The starting design was a 117-residue nanobody set against a winged helix-turn-helix domain-containing protein from Acinetobacter.

Target sequence: MRTKTEINQIATFERVISVLRVIQTTPVASTSELREKALPDISQRSAQRYLKNLERAGYVRRVMGGGDARYFLTEKSKQLFGGAA

Starting nanobody: EVQLVESGGGLVQPGGSLRLSCAASGGTFSDYWTGWFRQAPGKEREFVAAIRASTGQTAYADSVKGRFTISADNSKNTAYLQMNSLKPEDTAVYYCAKDSYSDSLDWGQGTLVTVSS

Predicted structure:
């Protein structure tokens, strides 16, 4: 039986994968699109912080633009999906 | 090295339409997205639309949804942006961009779209 900490770590990993899949299927996804599709239970502010952390870890890259920030996958993230076309 | 050439820009009246093209040539093409960004004078470059040609999946900025349509022709390595119901606020240099293998974007030189009476 896994501990609560281990259960939380697995859920956190599954959330990262879900976010990256949304960017894979919605190219150059906005923070709002990612929140709606992958992070519906957290605030916009928490989603922004979450995505900034993924950028710092090298999984996404932010694109400058007016309004809501947008993200695309780095090579590191693309390798996780084995070139899913 | 991939080279991107935009075409189709010009002067058009409000409510009019234009179709932009982005032809890719040279180098080895990735199976990743191609898209459009635009930059108005004195403003930061902003996202307009993107498509992943292999799957047909698309994304649009809220300001253009319902008016602009992105498409791709894989046989010509070309992406298109159909711009309808154009407004003065759409006036900008439109840049094609393509996701690359090197974690960088390949950019075109830009094509000017002017929407004015």

Residues are numbered sequentially along each chain, not by an antibody scheme. All structures and binding outcomes here were computed rather than measured.

The nanobody's Trp33, Phe37, Phe47, Ala50 and Leu105 covered a largely nonpolar target surface formed by Pro27, Val28, Val63 and Phe72. Its CDR2 reached the target's Thr25, while CDR1 and CDR3 met the helix carrying Glu75 and Lys78. Each trial was compared with the baseline, the best design up to that point.

The first trial, S104A, replaced a CDR3 serine that had no consistent contact with the target. For this binder, the replacement was predicted to hinder binding. The variant could not be placed reliably on the target. Lost contacts don't explain this, though the serine may have helped shape its loop.

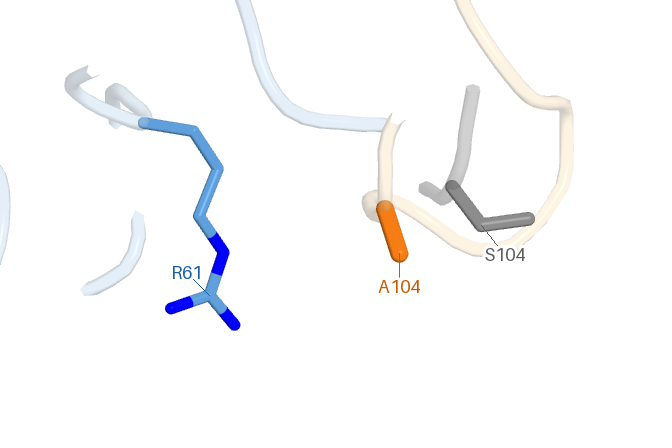
S104A near the target's Arg61, with the old side chain in gray, the new one in orange and target residues in blue. These views use one predicted model apiece and draw its polar contacts as dashes; only those that persist from model to model count as bonds in the text.

Next door, D103Y replaced an aspartate that hydrogen-bonded through its backbone to the target's Arg61, touched Thr74, and bonded to the backbone of Glu75 despite their like charges. Following this replacement, the nanobody was expected to bind far less tightly. No dependable binding mode emerged. Any relief of charge repulsion was perhaps outweighed by losing a short side chain that fitted against the helix.

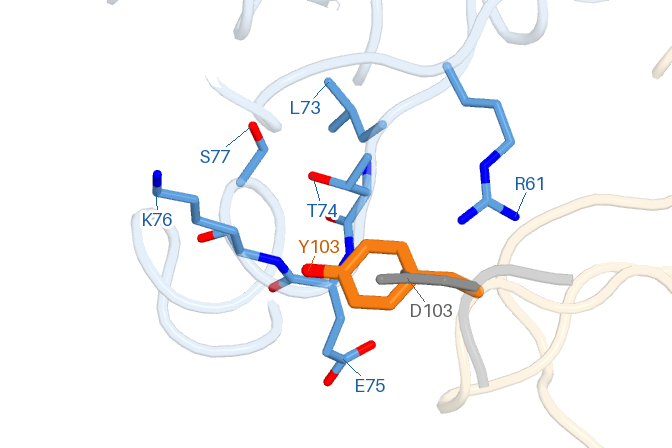
D103Y laid onto the baseline pose, with target Arg61 and Leu73 through Ser77.

Trial 3 paired Q57N in CDR2 with Y101F in CDR3. The glutamine had rested against the target's Thr25, and the tyrosine had grazed Glu75. With both made, predicted binding was better, and this became the baseline. The new residues kept the same partners, while the nanobody's Leu105 gained contact with target Val63. Slightly smaller side chains may have let the surfaces settle together, but neither replacement can be credited alone.

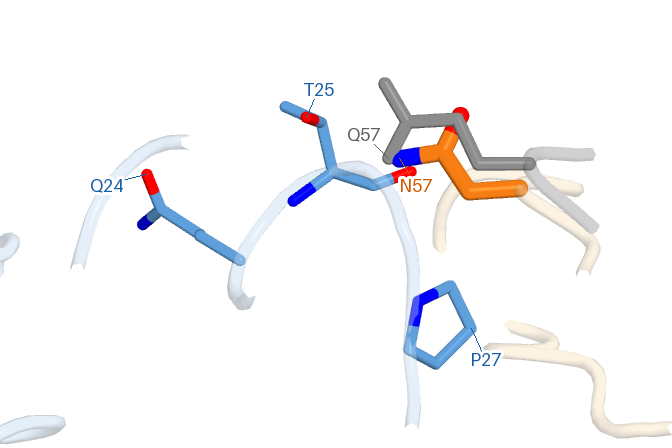
Q57N beside target Gln24, Thr25 and Pro27.

Trial 4 combined A50Q, at a CDR2 alanine nestled against the target's Pro27 and Val28, with S100Y, at a CDR3 serine that brushed Glu75 and Lys78. The pair hindered modelled binding. The nanobody adopted a different pose, with Gln50 against target Met64 and Tyr100 just reaching Gln48. The original arrangement probably lacked room for one or both larger residues.

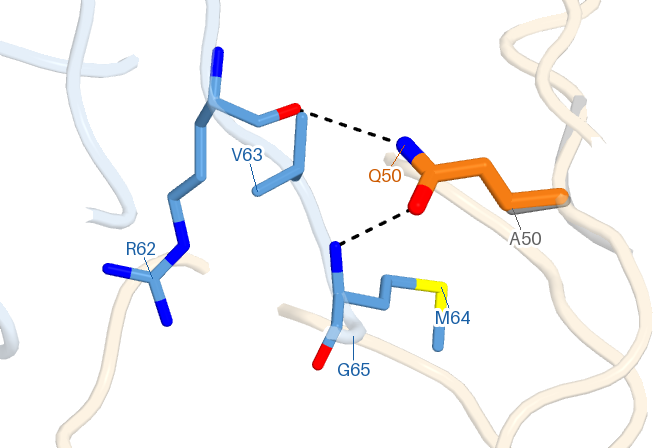
A50Q with the baseline binder laid onto the new pose, beside target Arg62 through Gly65.

Y32D and D99W came next. Tyr32 in CDR1 had lightly touched the target's Glu75 and Lys78, and Asp99 in CDR3 had formed a salt bridge with that lysine. The variant was predicted to bind much less tightly. Asp32 took over the salt bridge and Trp99 lay against target Val28 and Phe72, but the nanobody's Trp33 lost Phe72, and its Ala50 lost Pro27 and Val28. The new tryptophan may have wedged the existing contacts apart.

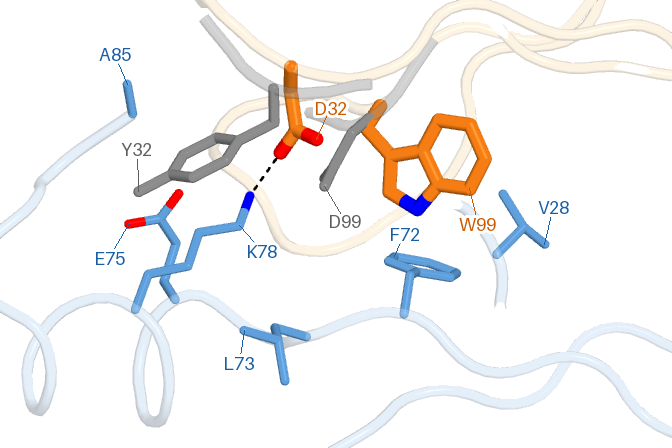
D99W and Y32D, with target residues including Val28, Phe72, Glu75 and Lys78.

L105Y replaced the CDR3 leucine that sat against the target's Val63 and Phe72. Binding was likely to be far poorer, and the prediction did not settle on a trustworthy pose. A longer, rigid ring with a polar tip plausibly did not fit this nonpolar spot.

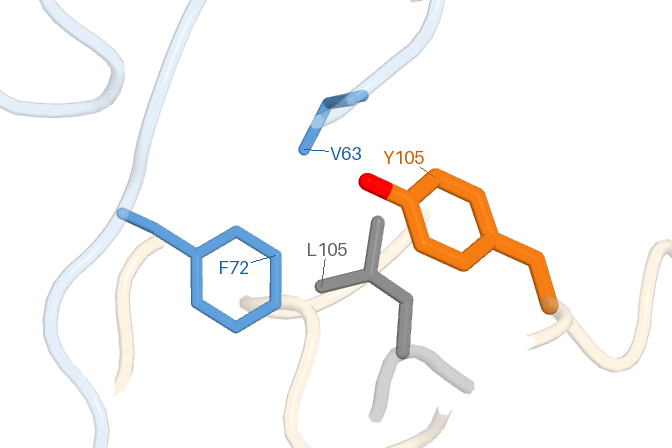
L105Y laid onto the baseline pose, with target Val63 and Phe72.

N57T changed the CDR2 asparagine lying against the target's Thr25. This replacement sharply hindered predicted binding. Thr57 touched target Pro27 instead, and the nanobody's Ala50 lost its own contact with that proline. Unlike asparagine and glutamine, threonine branches close to the backbone, which may have disturbed the fit.

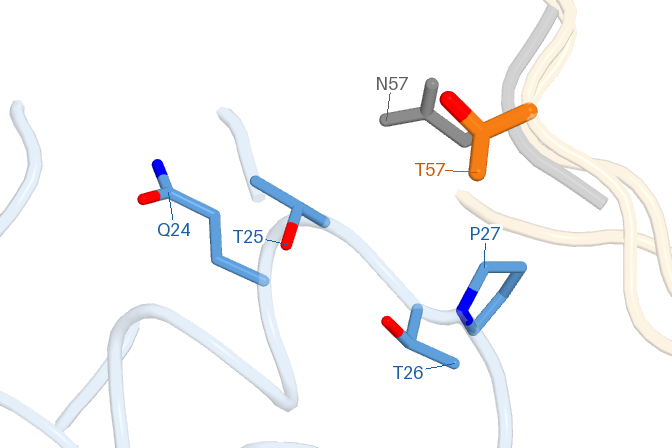
N57T beside target Gln24 through Pro27.

Trial 8 combined N57Q, restoring the original residue beside the target's Thr25, with D103T, replacing the aspartate that met Arg61, Thr74 and Glu75. The nanobody was then expected to bind far less tightly, and its placement became uncertain. Glutamine had been workable in the starting design, so suspicion fell mainly on losing Asp103, although this trial did not separate the two.

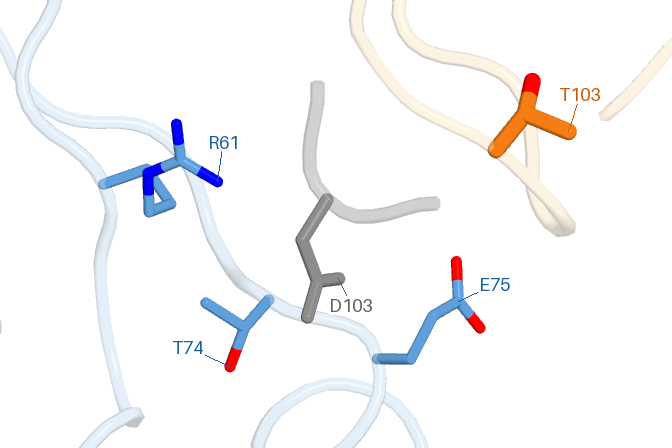
D103T laid onto the baseline pose, with target Arg61, Thr74 and Glu75.

R52Y replaced a CDR2 arginine that, in the baseline, hydrogen-bonded to the backbone of the target's Gln24. Predicted binding was better, and the tyrosine was carried forward with Asn57 and Phe101. Tyr52 bonded to the backbone of target Ile23 and lay against Gln24, Thr25 and Pro27. Elsewhere, the nanobody's Tyr32 gained a hydrogen bond to Glu75 and its Phe47 reached Gly65, though Trp33 lost Pro27. Tyrosine likely suited this helix end by offering both a broad ring and a hydrogen-bond donor.

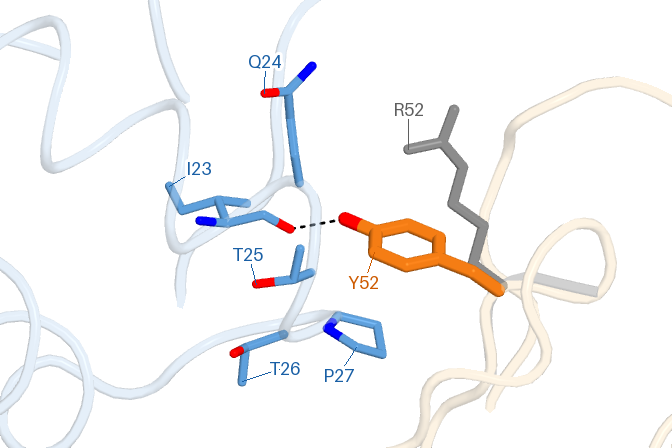
R52Y beside target Ile23 through Pro27.

Y52F then removed just the hydroxyl from that tyrosine, the group able to bond to the target's Ile23 backbone. The replacement hindered computed binding. The ring still covered target Gln24 through Pro27, and the nanobody's Ser100 gained a backbone bond to Lys78, but the Ile23 bond vanished, as did the Tyr32 bond to Glu75 and the Phe47 contact with Gly65. The hydroxyl appeared to help position the whole nanobody.

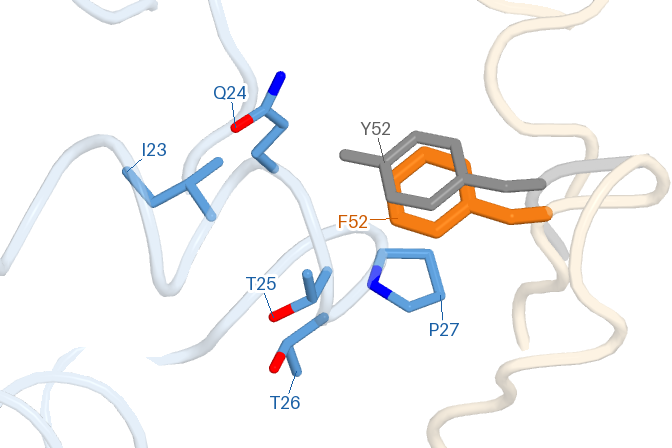
Y52F beside target Ile23 through Pro27.

Trial 11 made Y52F together with Y32D. The baseline's Tyr52 held the target's Ile23 backbone, while its Tyr32 bonded to Glu75 and leaned on Lys78. The variant was predicted to bind far less tightly. The pose shifted, Phe52 again lacked the Ile23 bond, and Asp32 formed a salt bridge with Lys78 while sitting close to the negative Glu75. The loss exceeded that of Y52F alone, suggesting that the salt bridge did not repay the repulsion and the missing ring.

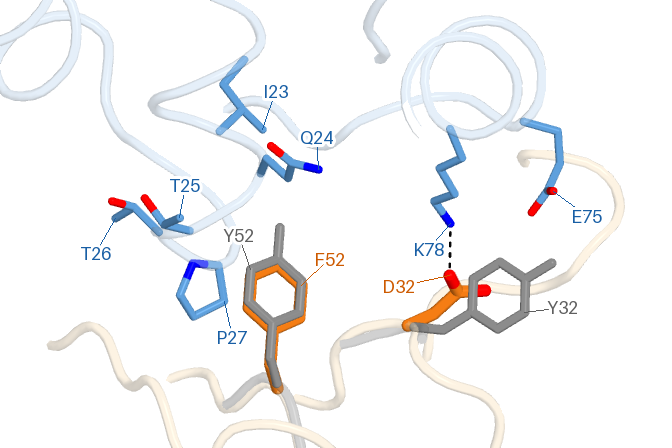
Y52F and Y32D, with target Ile23 through Pro27, Glu75 and Lys78.

A50V and I51L altered neighbors in CDR2: the alanine against the target's Pro27 and Val28, and an isoleucine that skimmed Pro27. With both made, binding was likely to be much poorer. The pose moved, Val50 kept only Val28, and Leu51 had no lasting contact. New backbone bonds formed to target Met64 and Lys78, but the nanobody's Tyr32 lost its Glu75 bond, Tyr52 lost Gln24 and Ala59 lost Pro27. Even valine may have been too large here, though I51L could share responsibility.

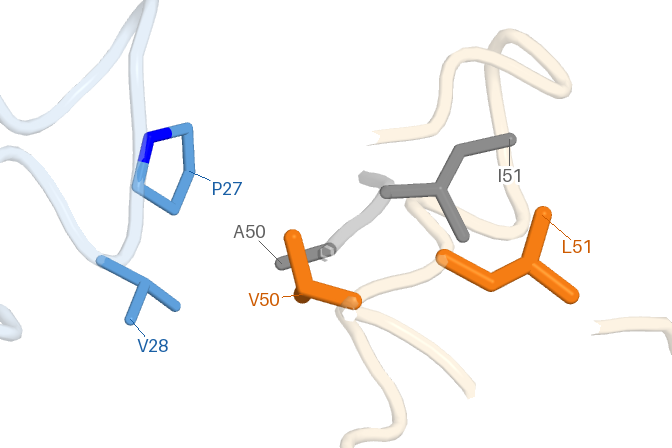
A50V and I51L beside target Pro27 and Val28.

Trial 13 joined Y32W, at the tyrosine meeting the target's Glu75 and Lys78, with A59F, at a CDR2 alanine touching Pro27. The pair strongly hindered predicted binding. In a shifted pose, Trp32 reached target Gln24, Leu73, Lys78 and Gly83, and Phe59 covered Thr25 through Pro27. However, the nanobody's Ala50 came away from Pro27 and Val28, and its Phe47 from Gly65. The larger rings seemed to gain contacts at the expense of the central fit.

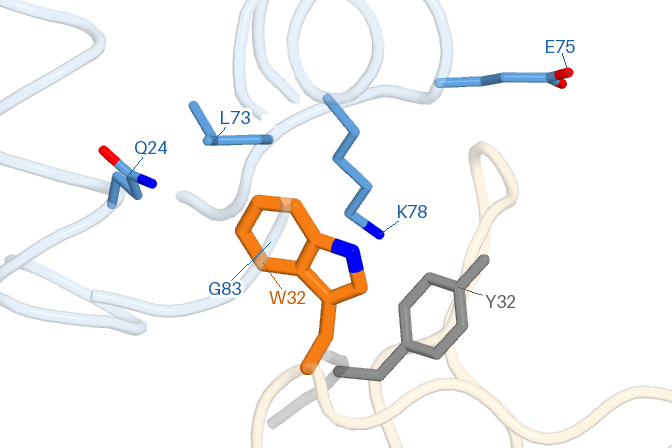
Y32W with target Gln24, Leu73, Glu75, Lys78 and Gly83.

F101E and L105T replaced the CDR3 phenylalanine against the target's Glu75 and the leucine against Val63 and Phe72. The variant was expected to bind about as tightly as the baseline, which was retained. Both new residues touched those partners only lightly. The nanobody's Trp33 and Trp107 gained Val63 and its Glu44 reached Gly66, while Phe47 lost Gly65. Neighbors may have compensated for a smaller residue at position 105.

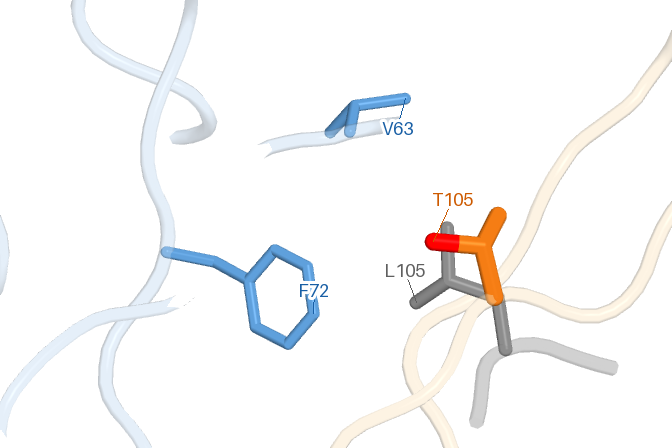
L105T beside target Val63 and Phe72.

Trial 15 made D99I and S102V in CDR3. The aspartate had touched the target's Phe72 and paired with Lys78, while the serine had no regular partner. Predicted binding was far poorer, with no credible pose. Isoleucine could not keep the salt bridge, but two branched, nonpolar residues might also have reshaped the loop, so the cause remained open.

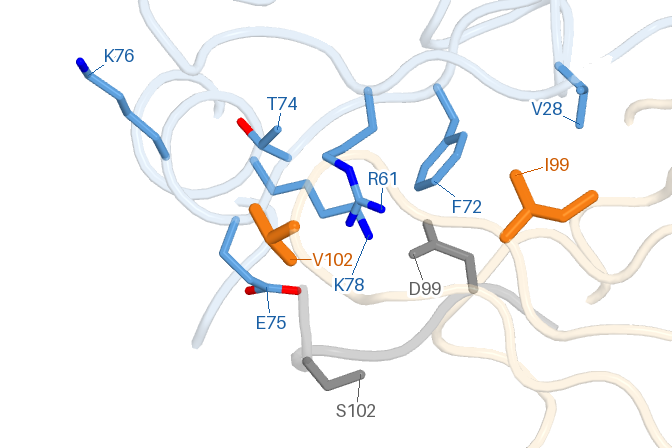
D99I and S102V laid onto the baseline pose, with target residues including Phe72, Glu75 and Lys78.

S30G changed a CDR1 serine with no persistent target contact. The replacement was binding-neutral in the prediction and was not kept. Glycine made no lasting contact either, consistent with a position outside the interface.

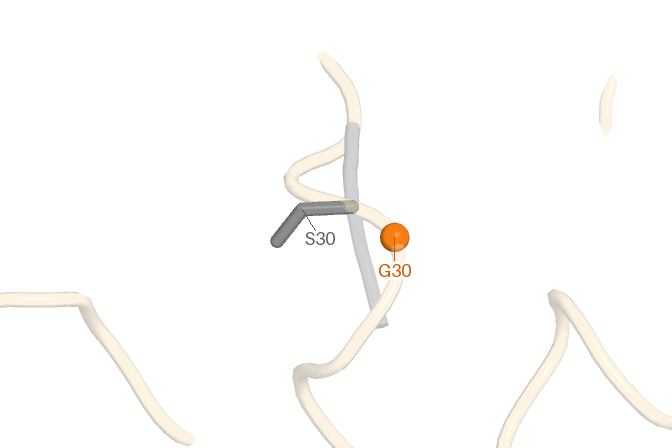
S30G, with no target residue close enough to be drawn.

I51S and D99V replaced the isoleucine skimming the target's Pro27 and the aspartate meeting Phe72 and Lys78. The variant was expected to bind about as tightly as the baseline, which stayed. Ser51 still grazed Pro27, and Val99 kept Phe72 without the salt bridge. The nanobody's Tyr32 moved its hydrogen bond from Glu75 to the Leu73 backbone, Phe101 lost Glu75, and Arg45 gained a backbone bond with target Gly66. The salt bridge thus seemed dispensable when other contacts adjusted.

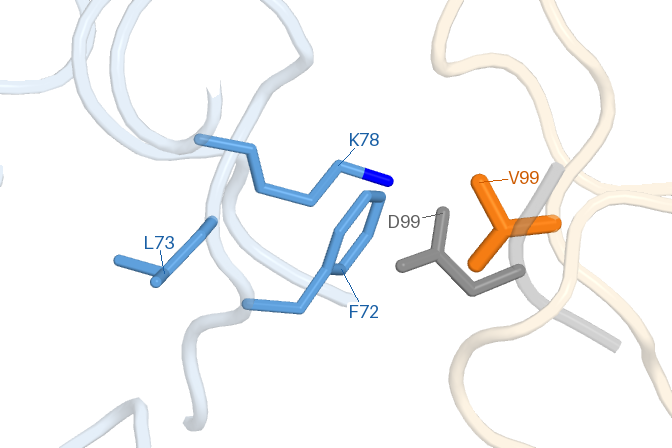
D99V with target Phe72, Leu73 and Lys78.

A50M changed only the alanine facing the target's Pro27 and Val28. Binding was likely to be far poorer, and no convincing complex was predicted. Methionine is nonpolar like those partners, so size was the probable problem, in keeping with the glutamine and valine variants.

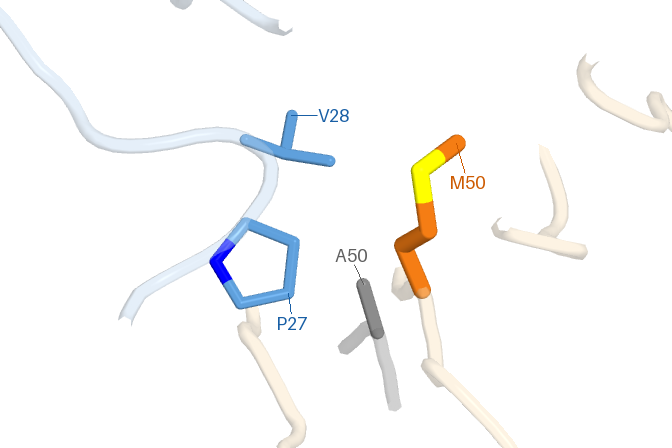
A50M beside target Pro27 and Val28.

T58W replaced a CDR2 threonine in glancing contact with the target's Pro27. It was predicted to be binding-neutral and was not adopted. The tryptophan only brushed Thr25 and Pro27, suggesting that most of its bulk lay outside the interface.

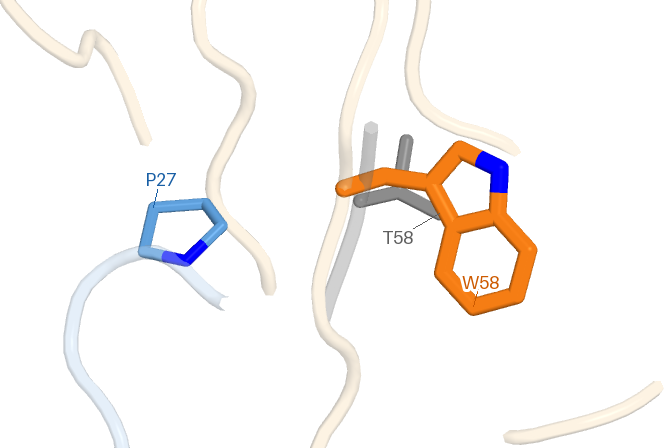
T58W near target Pro27.

The best design overall was the one from trial 9, carrying Q57N, Y101F and R52Y. Its predicted binding was far better than the starting design's, with moderate confidence in the modelled interface.

Final nanobody: EVQLVESGGGLVQPGGSLRLSCAASGGTFSDYWTGWFRQAPGKEREFVAAIYASTGNTAYADSVKGRFTISADNSKNTAYLQMNSLKPEDTAVYYCAKDSFSDSLDWGQGTLVTVSS

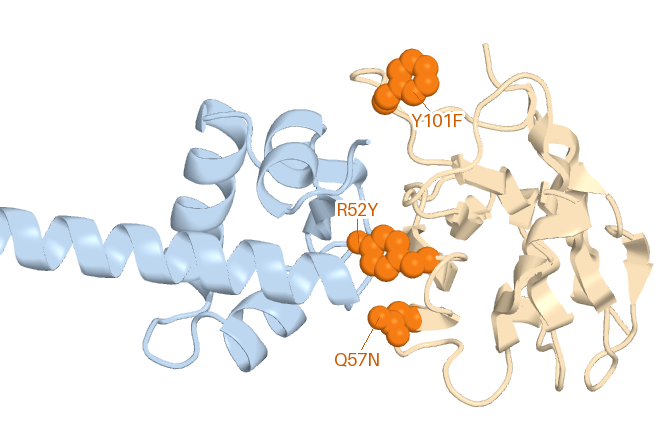
The final complex, with the target in pale blue, the nanobody in pale orange and side chains that differ from the start as orange spheres.

For this target, the predictions favor a close fit over Pro27, Val28, Val63 and Phe72, supplied by the nanobody's Trp33, Phe37, Phe47 and Leu105, with small alanines at 50 and 59. Along the target's Ile23 to Pro27 stretch, they favor tyrosine at binder position 52, for both ring and hydroxyl, and asparagine at 57, which bonded to the Thr25 backbone in the final model. Near the target's Arg61, Glu75 and Lys78, they favor keeping the binder's Tyr32, Asp103 and Ser104. Binder positions 30, 58 and 101 appeared more forgiving, and valine at 99 and threonine at 105 were each tolerated alongside another replacement. The things to avoid are anything larger than alanine at 50, threonine at 57, a negative charge at 32, and bulky rings at 99, 103 or 105, bearing in mind that some of these were only tried in pairs.